# Side-chain swaps in a nanobody against Regulator of ribonuclease activity B

The target is Regulator of ribonuclease activity B from Pseudomonadota: MNDDKQAIREINAVSSGDEVHVILHYLYVPSNEVANQISKDLKQRGFQVEERLGADCENWLVLAKHNAVPTEELIASVRQSLEEMMDSVGGEYDGWEAEMPDRDGNPPRLQ

The starting nanobody, numbered sequentially along its chain, is the first template: EVQLVESGGGVVQPGGSLRLSCVASRITFGTHAMAWYRQTPGNQRDWLATINSSGRTNYADSVKGRFTVSRDNAKNTVYLQMNSLRPEDTALYYCRDDRSEYWGQGTLVTVSS

This is the structural model for those sequences.
Amino acid sequence: MNDDKQAIREINAVSSGDEVHVILHYLYVPSNEVANQISKDLKQRGFQVEERLGADCENWLVLAKHNAVPTEELIASVRQSLEEMMDSVGGEYDGWEAEMPDRDGNPPRLQ
Amino acid sequence: EVQLVESGGGVVQPGGSLRLSCVASRITFGTHAMAWYRQTPGNQRDWLATINSSGRTNYADSVKGRFTVSRDNAKNTVYLQMNSLRPEDTALYYCRDDRSEYWGQGTLVTVSS
């Protein structure tokens, strides 16, 4: 929670504060089967979803992406929803990131 | 893409300590899981420790009790504190998160008397 506020403040320091960003949410679940289930649910909620074996080679990453302005209200609401979903399946919500908007020749967004 | 840079390696005596650092090279905001690995020549990389967005940590049995992973979100940095080092801890150490498709160059730790 406190980390979200600080991250949002840092984003606002390098952008106008009302810009849409690609926001990526990191969800870790205990099996491929749970990852498939969660991915379907998230797609129905409007997320773009990637899934793969996580870096620890044990848990599965479900990476949920959407375009939004990363306000405190939005991030808190999405965090709560995703944490509740993870609690129901024994997974963990491990945070989020926002990519810079595709402006000013600055590169990157996910292709 | 995100590139993570490891530092803090060096040469130490058995029983010594080192603290490794892992810093993201591009601007990213928010929290996410990060993990430490090590590799000796001719072998696969071994997972050592993970720290998630809430600060929860997990460790491989080989380092539990001797290594501590921590993070400083204000500095976008994850640390690996290595205590009671042994010659078998000699390896190239890497950090990684799930954003990266590539490994960095790592930081070399050598434990020898």

All structures and outcomes here reflect a model's predictions rather than laboratory measurements.

## 1. Binder positions 29 and 35

Phe29Tyr + Ala35Ile leaves computed binding about level, and the template stands. In CDR1, Tyr29 keeps phenylalanine's contacts with the target's helical Glu10, Ile11 and Val14 and its backbone hydrogen bond to Ala98, while adding Met100. Ile35 reaches target Ala55, but binder Ser53 loses a hydrogen bond to target Asp94.

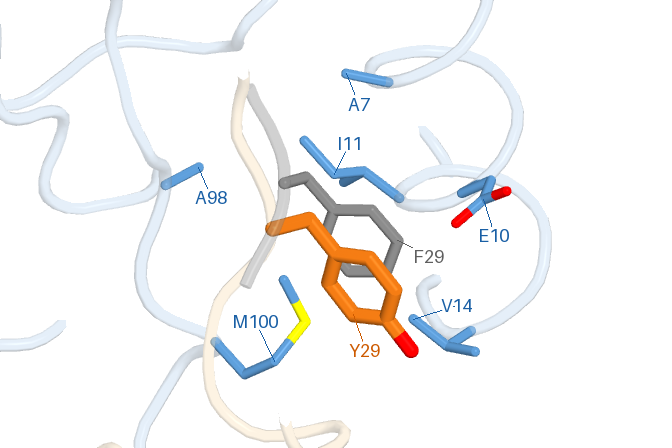
Phe29Tyr, with the old side chain gray, the new one orange, and target residues including Ile11, Val14 and Met100 blue. The close-ups each come from a single predicted structure, whose polar contacts are dashed; only those that persist from model to model count as bonds in the text.

## 2. Binder positions 29, 53, 56 and 99

With Phe29Met + Ser53Asn + Arg56Asn + Arg99Phe, computed binding goes down sharply. No reliable pose emerges. The replaced arginines, in CDR2 and CDR3, formed salt bridges with target Glu92 and Glu97. Removing both charges plausibly hurts, although four simultaneous swaps obscure the cause.

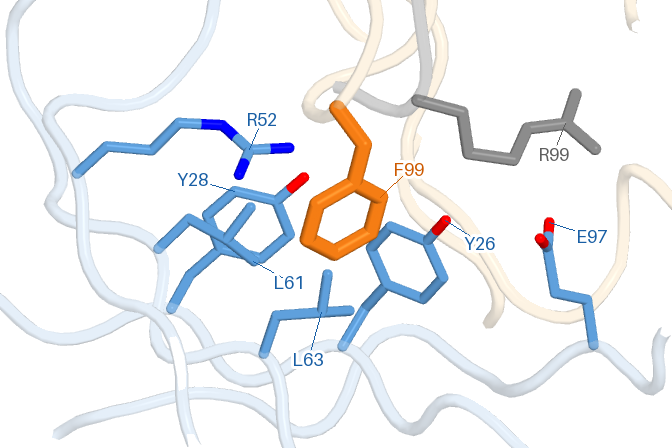
Arg99Phe laid onto the template's pose, near target Tyr26, Leu63 and Glu97.

## 3. Binder position 32

His32Lys makes little difference to computed binding and is set aside. Lysine preserves this CDR1 position's contact with target Tyr26 and adds a salt bridge to Glu97. The pose shifts, and the new charge pair brings no evident benefit alone.

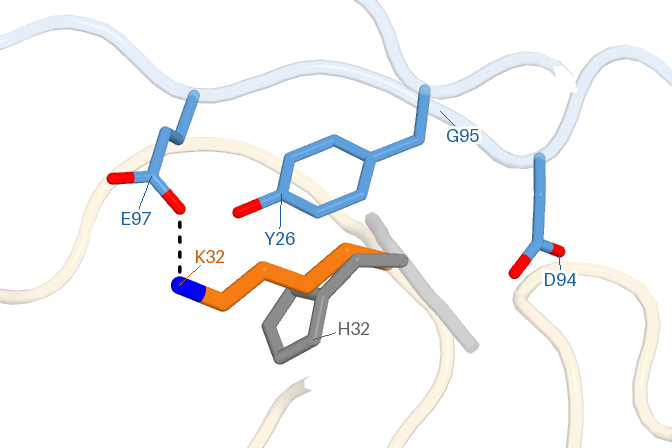
His32Lys beside target Tyr26 and Glu97.

## 4. Binder positions 29, 31, 32 and 33

Computed binding goes up with Phe29Tyr + Thr31Ile + His32Lys + Ala33Gly, which becomes the template. Tyr29 again reaches target Met100, and Lys32 pairs with Glu97. Ile31 retains threonine's contact with target Asp3 and backbone hydrogen bond to Trp96, while Gly33 gives up a faint contact with Tyr28. The first and third swaps gave no gain earlier, so the benefit may come from the other two or from the combination.

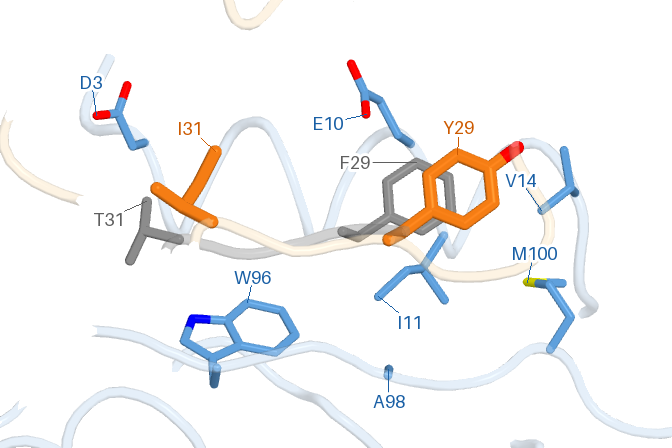
Phe29Tyr and Thr31Ile among target residues including Asp3, Ile11, Trp96 and Met100.

## 5. Binder positions 27 and 31

Ile27Tyr + Ile31Val holds computed binding roughly steady and is not adopted. Both CDR1 positions keep their backbone hydrogen bonds, to target Met100 and Trp96 respectively, and valine still meets Asp3. Such main-chain bonds can survive a change of side chain.

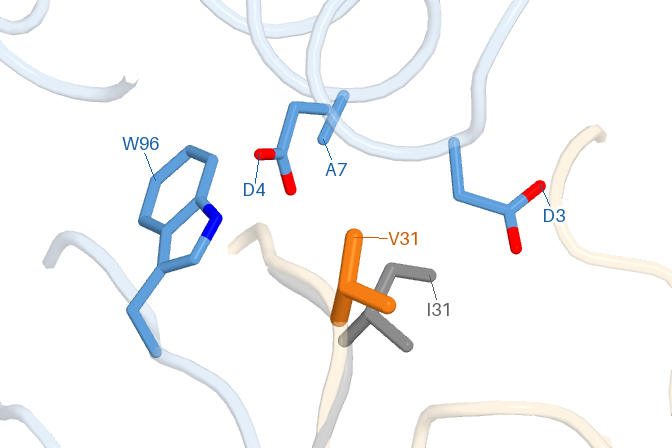
Ile31Val near target Asp3, Ala7 and Trp96.

## 6. Binder position 30

Gly30Leu sends computed binding down. Glycine lies lightly against target Ala7, Trp96 and Glu97, whereas leucine finds no stable partner. The pose moves, breaking the backbone bond between binder Ile27 and target Met100. This suggests either too little room for a side chain or a backbone shape that needs glycine.

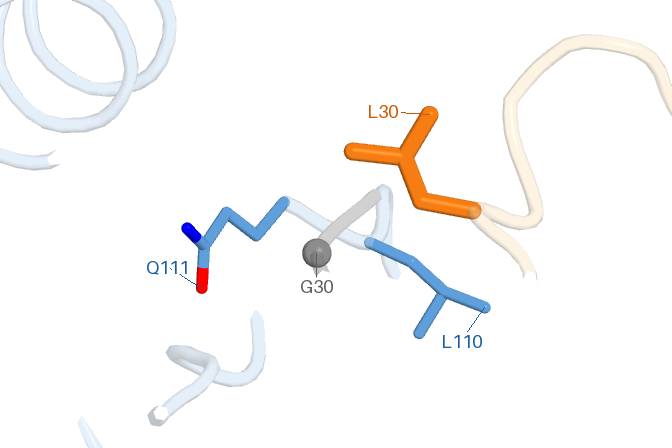
Gly30Leu, with the old binder laid onto the new pose, and target Leu110 and Gln111.

## 7. Binder positions 29, 30, 31 and 101

For Tyr29Phe + Gly30Val + Ile31Asp + Glu101Tyr, computed binding goes down steeply, and the complex cannot be modelled with confidence. Valine might crowd the glycine site, and aspartate would bring a like charge toward target Asp3. Neither effect is isolated. Binder Glu101, in CDR3, had only grazed target Arg52.

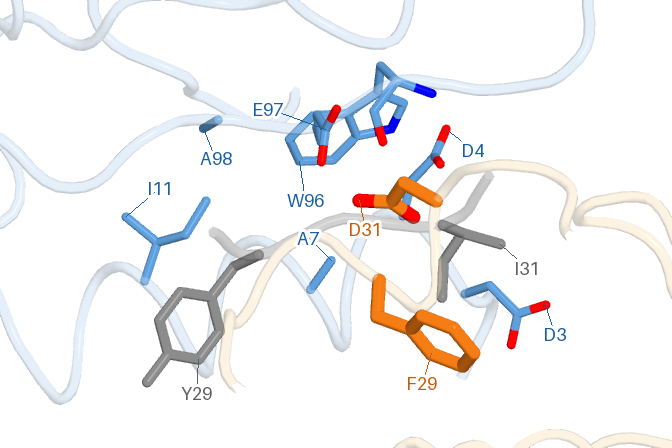
Tyr29Phe and Ile31Asp laid onto the template's pose, near target Asp3, Ile11 and Trp96.

## 8. Binder position 27

Ile27Trp leaves computed binding essentially unchanged, so the template remains. The backbone bond to target Met100 persists, and the large ring reaches Pro107 and Pro108. These extra contacts near the target's chain end apparently contribute little.

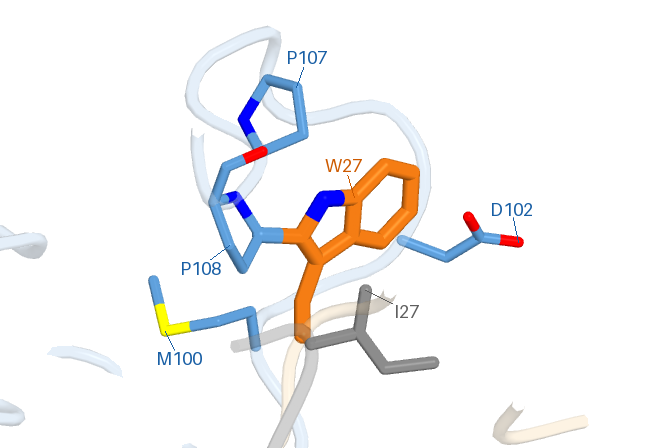
Ile27Trp with target Met100, Pro107 and Pro108.

## 9. Binder positions 26, 33, 56 and 99

Computed binding goes down under Arg26Ser + Gly33Ser + Arg56His + Arg99Asn. Ser33 gains hydrogen bonds to target Asp94, and Ser26 sheds only a marginal contact with Met100. However, His56 loses the salt bridge to target Glu92, and Asn99 loses those to Glu97 and Glu99. As in variant 2, removing positive charge from this acidic surface is a likely cost.

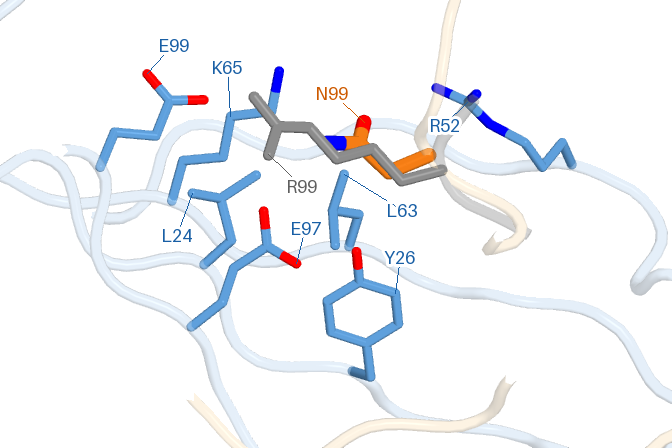
Arg99Asn near target Tyr26, Leu63, Glu97 and Glu99.

## 10. Binder positions 31 and 53

Ile31Gly + Ser53Met also takes computed binding down. Gly31 keeps the backbone bond to target Trp96 but no longer touches Asp3. In CDR2, Met53 still lies against target Asp94 yet lacks serine's hydroxyl and its hydrogen bond. Either loss could matter.

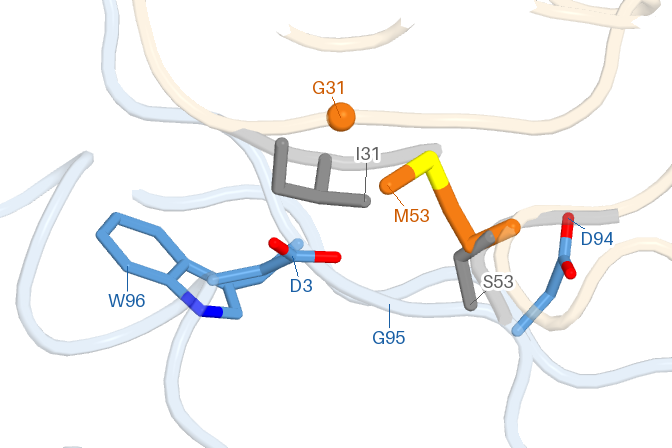
Ser53Met and Ile31Gly with target Asp3, Asp94 and Trp96.

## 11. Binder positions 26 and 29

After Arg26Tyr + Tyr29Arg, computed binding stays much the same, and the template is retained. Binder position 26 still only brushes target Met100. Arg29 gives up target Glu10 and Val14 but keeps Ile11, Met100 and the backbone bond to Ala98. Its long aliphatic stem may partly substitute for the ring.

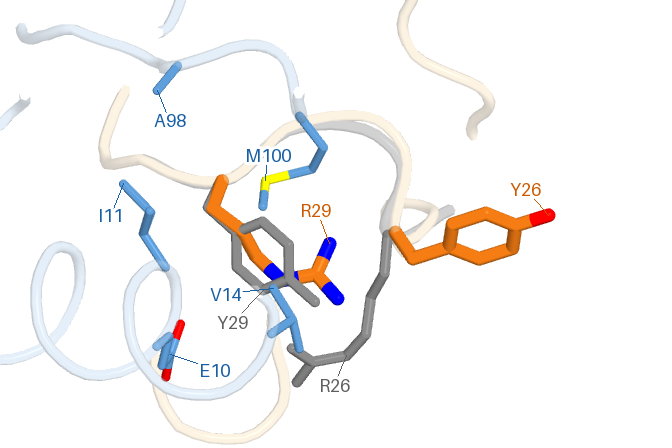
Tyr29Arg and Arg26Tyr near target Ile11, Ala98 and Met100.

## 12. Binder positions 29, 30, 33 and 98

Tyr29Thr + Gly30Ala + Gly33Val + Asp98Lys drives computed binding far down, leaving no dependable pose. The variant shortens the side chain facing the target's helix, enlarges two glycines and reverses a CDR3 charge. Binder Asp98 had hydrogen-bonded to target Tyr28 and the Ala55 backbone, a role lysine is unlikely to fill. Any of these changes could contribute.

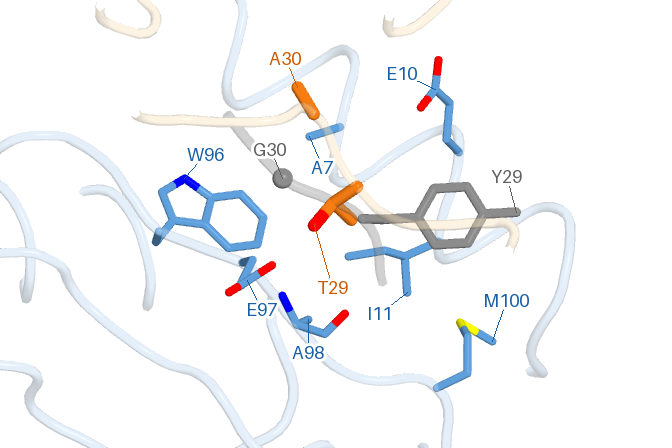
Tyr29Thr and Gly30Ala laid onto the template's pose, near target Ala7, Ile11 and Trp96.

## 13. Binder positions 28, 30, 35 and 98

Computed binding goes down heavily with Thr28Ser + Gly30Thr + Ala35Ser + Asp98Glu, again without a trustworthy pose. Binder Thr28 had hydrogen-bonded to target Glu97. Glu98 preserves the charge but may be too long for aspartate's bonds, although the loss of Gly30 could also explain the decline.

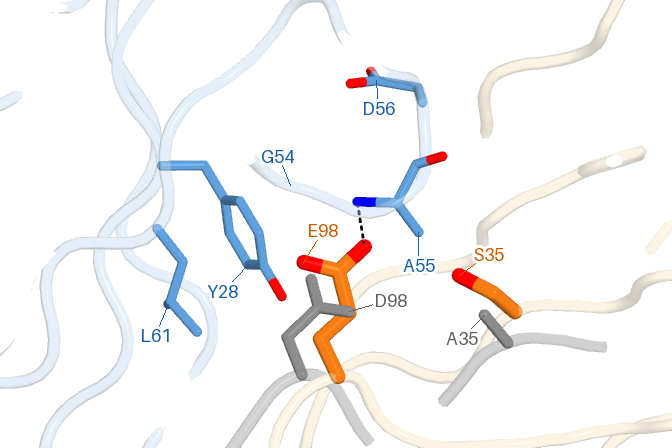
Asp98Glu and Ala35Ser near target Tyr28, Ala55 and Leu61.

## 14. Binder position 35

Ala35Gly has no appreciable effect on computed binding and is not kept. A weak contact with target Ala55 disappears, while binder Ile31 and framework Asn73 pick up target Trp96 and Asp3 respectively. The alanine methyl seems dispensable.

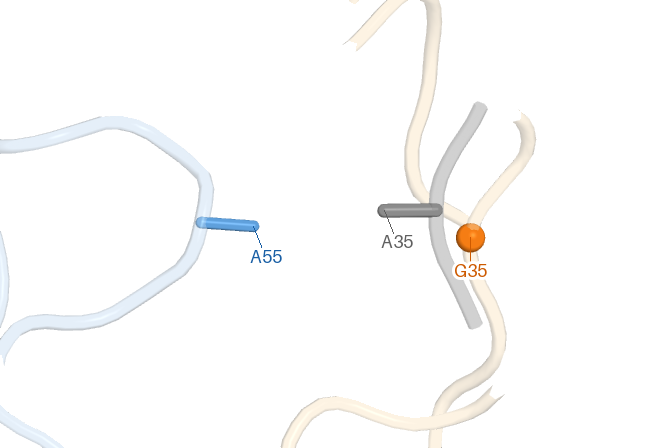
Ala35Gly opposite target Ala55.

## 15. Binder position 30

With Gly30Arg, computed binding goes down, and the pose becomes uncertain. Target Glu10 and Glu97 are nearby, but any charge attraction appears insufficient to offset losing glycine. Every variant that replaces Gly30 fares worse, consistent with a tight fit or a constrained backbone.

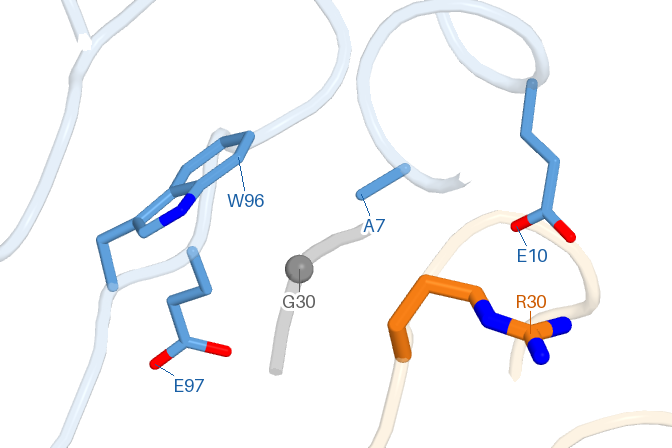
Gly30Arg laid onto the template's pose, beside target Ala7, Glu10, Trp96 and Glu97.

## 16. Binder positions 35 and 53

Ala35Ile + Ser53Thr sends computed binding up substantially and becomes the template. Ile35 turns a glancing contact with target Ala55 into firm packing. Thr53 keeps serine's hydrogen bonds to target Asp94 while adding a methyl group. Elsewhere, binder Ile31 gains side-chain contact with target Trp96, and Ile27 loses its bond to Met100. Ile35 brought no gain in variant 1, so threonine or the changed context may matter; the contacts alone do not explain so large a rise.

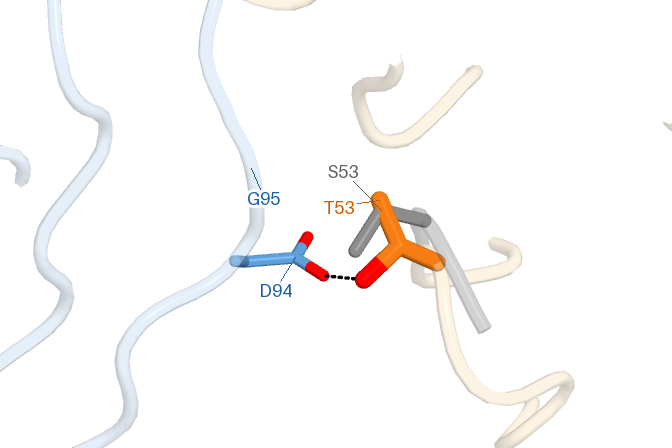
Ser53Thr beside target Asp94 and Gly95.

## 17. Binder position 52

Computed binding goes up with Asn52Arg, which is carried forward. In CDR2, asparagine's hydrogen bond to target Glu92 becomes a salt bridge, and the longer side chain rests against target Tyr28 and Asp94. Binder Gly33 and Ser54 also gain hydrogen bonds, to Asp94 and Glu92 respectively. This single swap suggests that reach and positive charge suit the acidic strand.

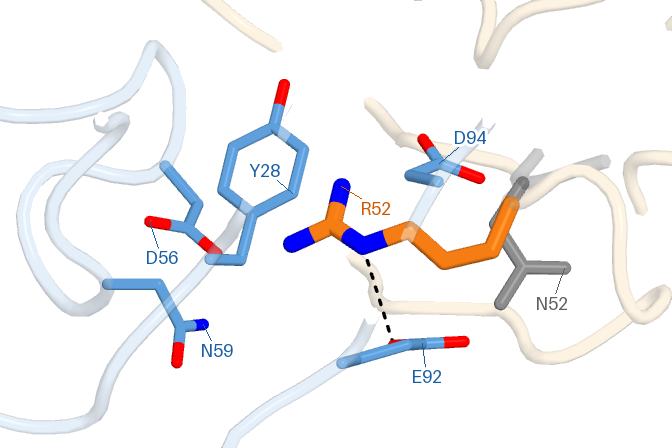
Asn52Arg among target Tyr28, Glu92 and Asp94.

## What the predictions favor

The best design overall carries Phe29Tyr + Thr31Ile + His32Lys + Ala33Gly + Ala35Ile + Asn52Arg + Ser53Thr. Its interface is confidently modelled, and its computed binding is far above that of the start.

Final sequence: EVQLVESGGGVVQPGGSLRLSCVASRITYGIKGMIWYRQTPGNQRDWLATIRTSGRTNYADSVKGRFTVSRDNAKNTVYLQMNSLRPEDTALYYCRDDRSEYWGQGTLVTVSS

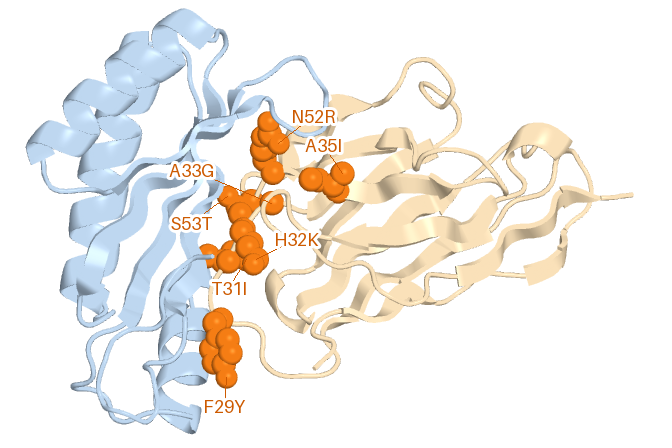
The final complex, with the target pale blue, the binder pale orange and the changed side chains as orange spheres.

The predictions favor a CDR1 that pairs its backbone with target Trp96 and Ala98. It works with a large side chain at binder position 29, a branched nonpolar one at 31, and glycine at 30. Positions 26 and 27 are permissive.

The target's acidic strand residues favor positive partners: binder Arg52 and Arg56 for Glu92, Lys32 for Glu97, and Arg99 for Glu97 and Glu99. A small hydroxyl-bearing residue at binder position 53 suits target Asp94, while Ile35 and Asp98 meet the target's Ala55 loop.

The clearest change to avoid is any side chain at binder position 30. Removing Arg56 and Arg99, replacing Asp98, or putting glycine or aspartate at 31 also looks unfavorable, although those swaps appear only in combinations.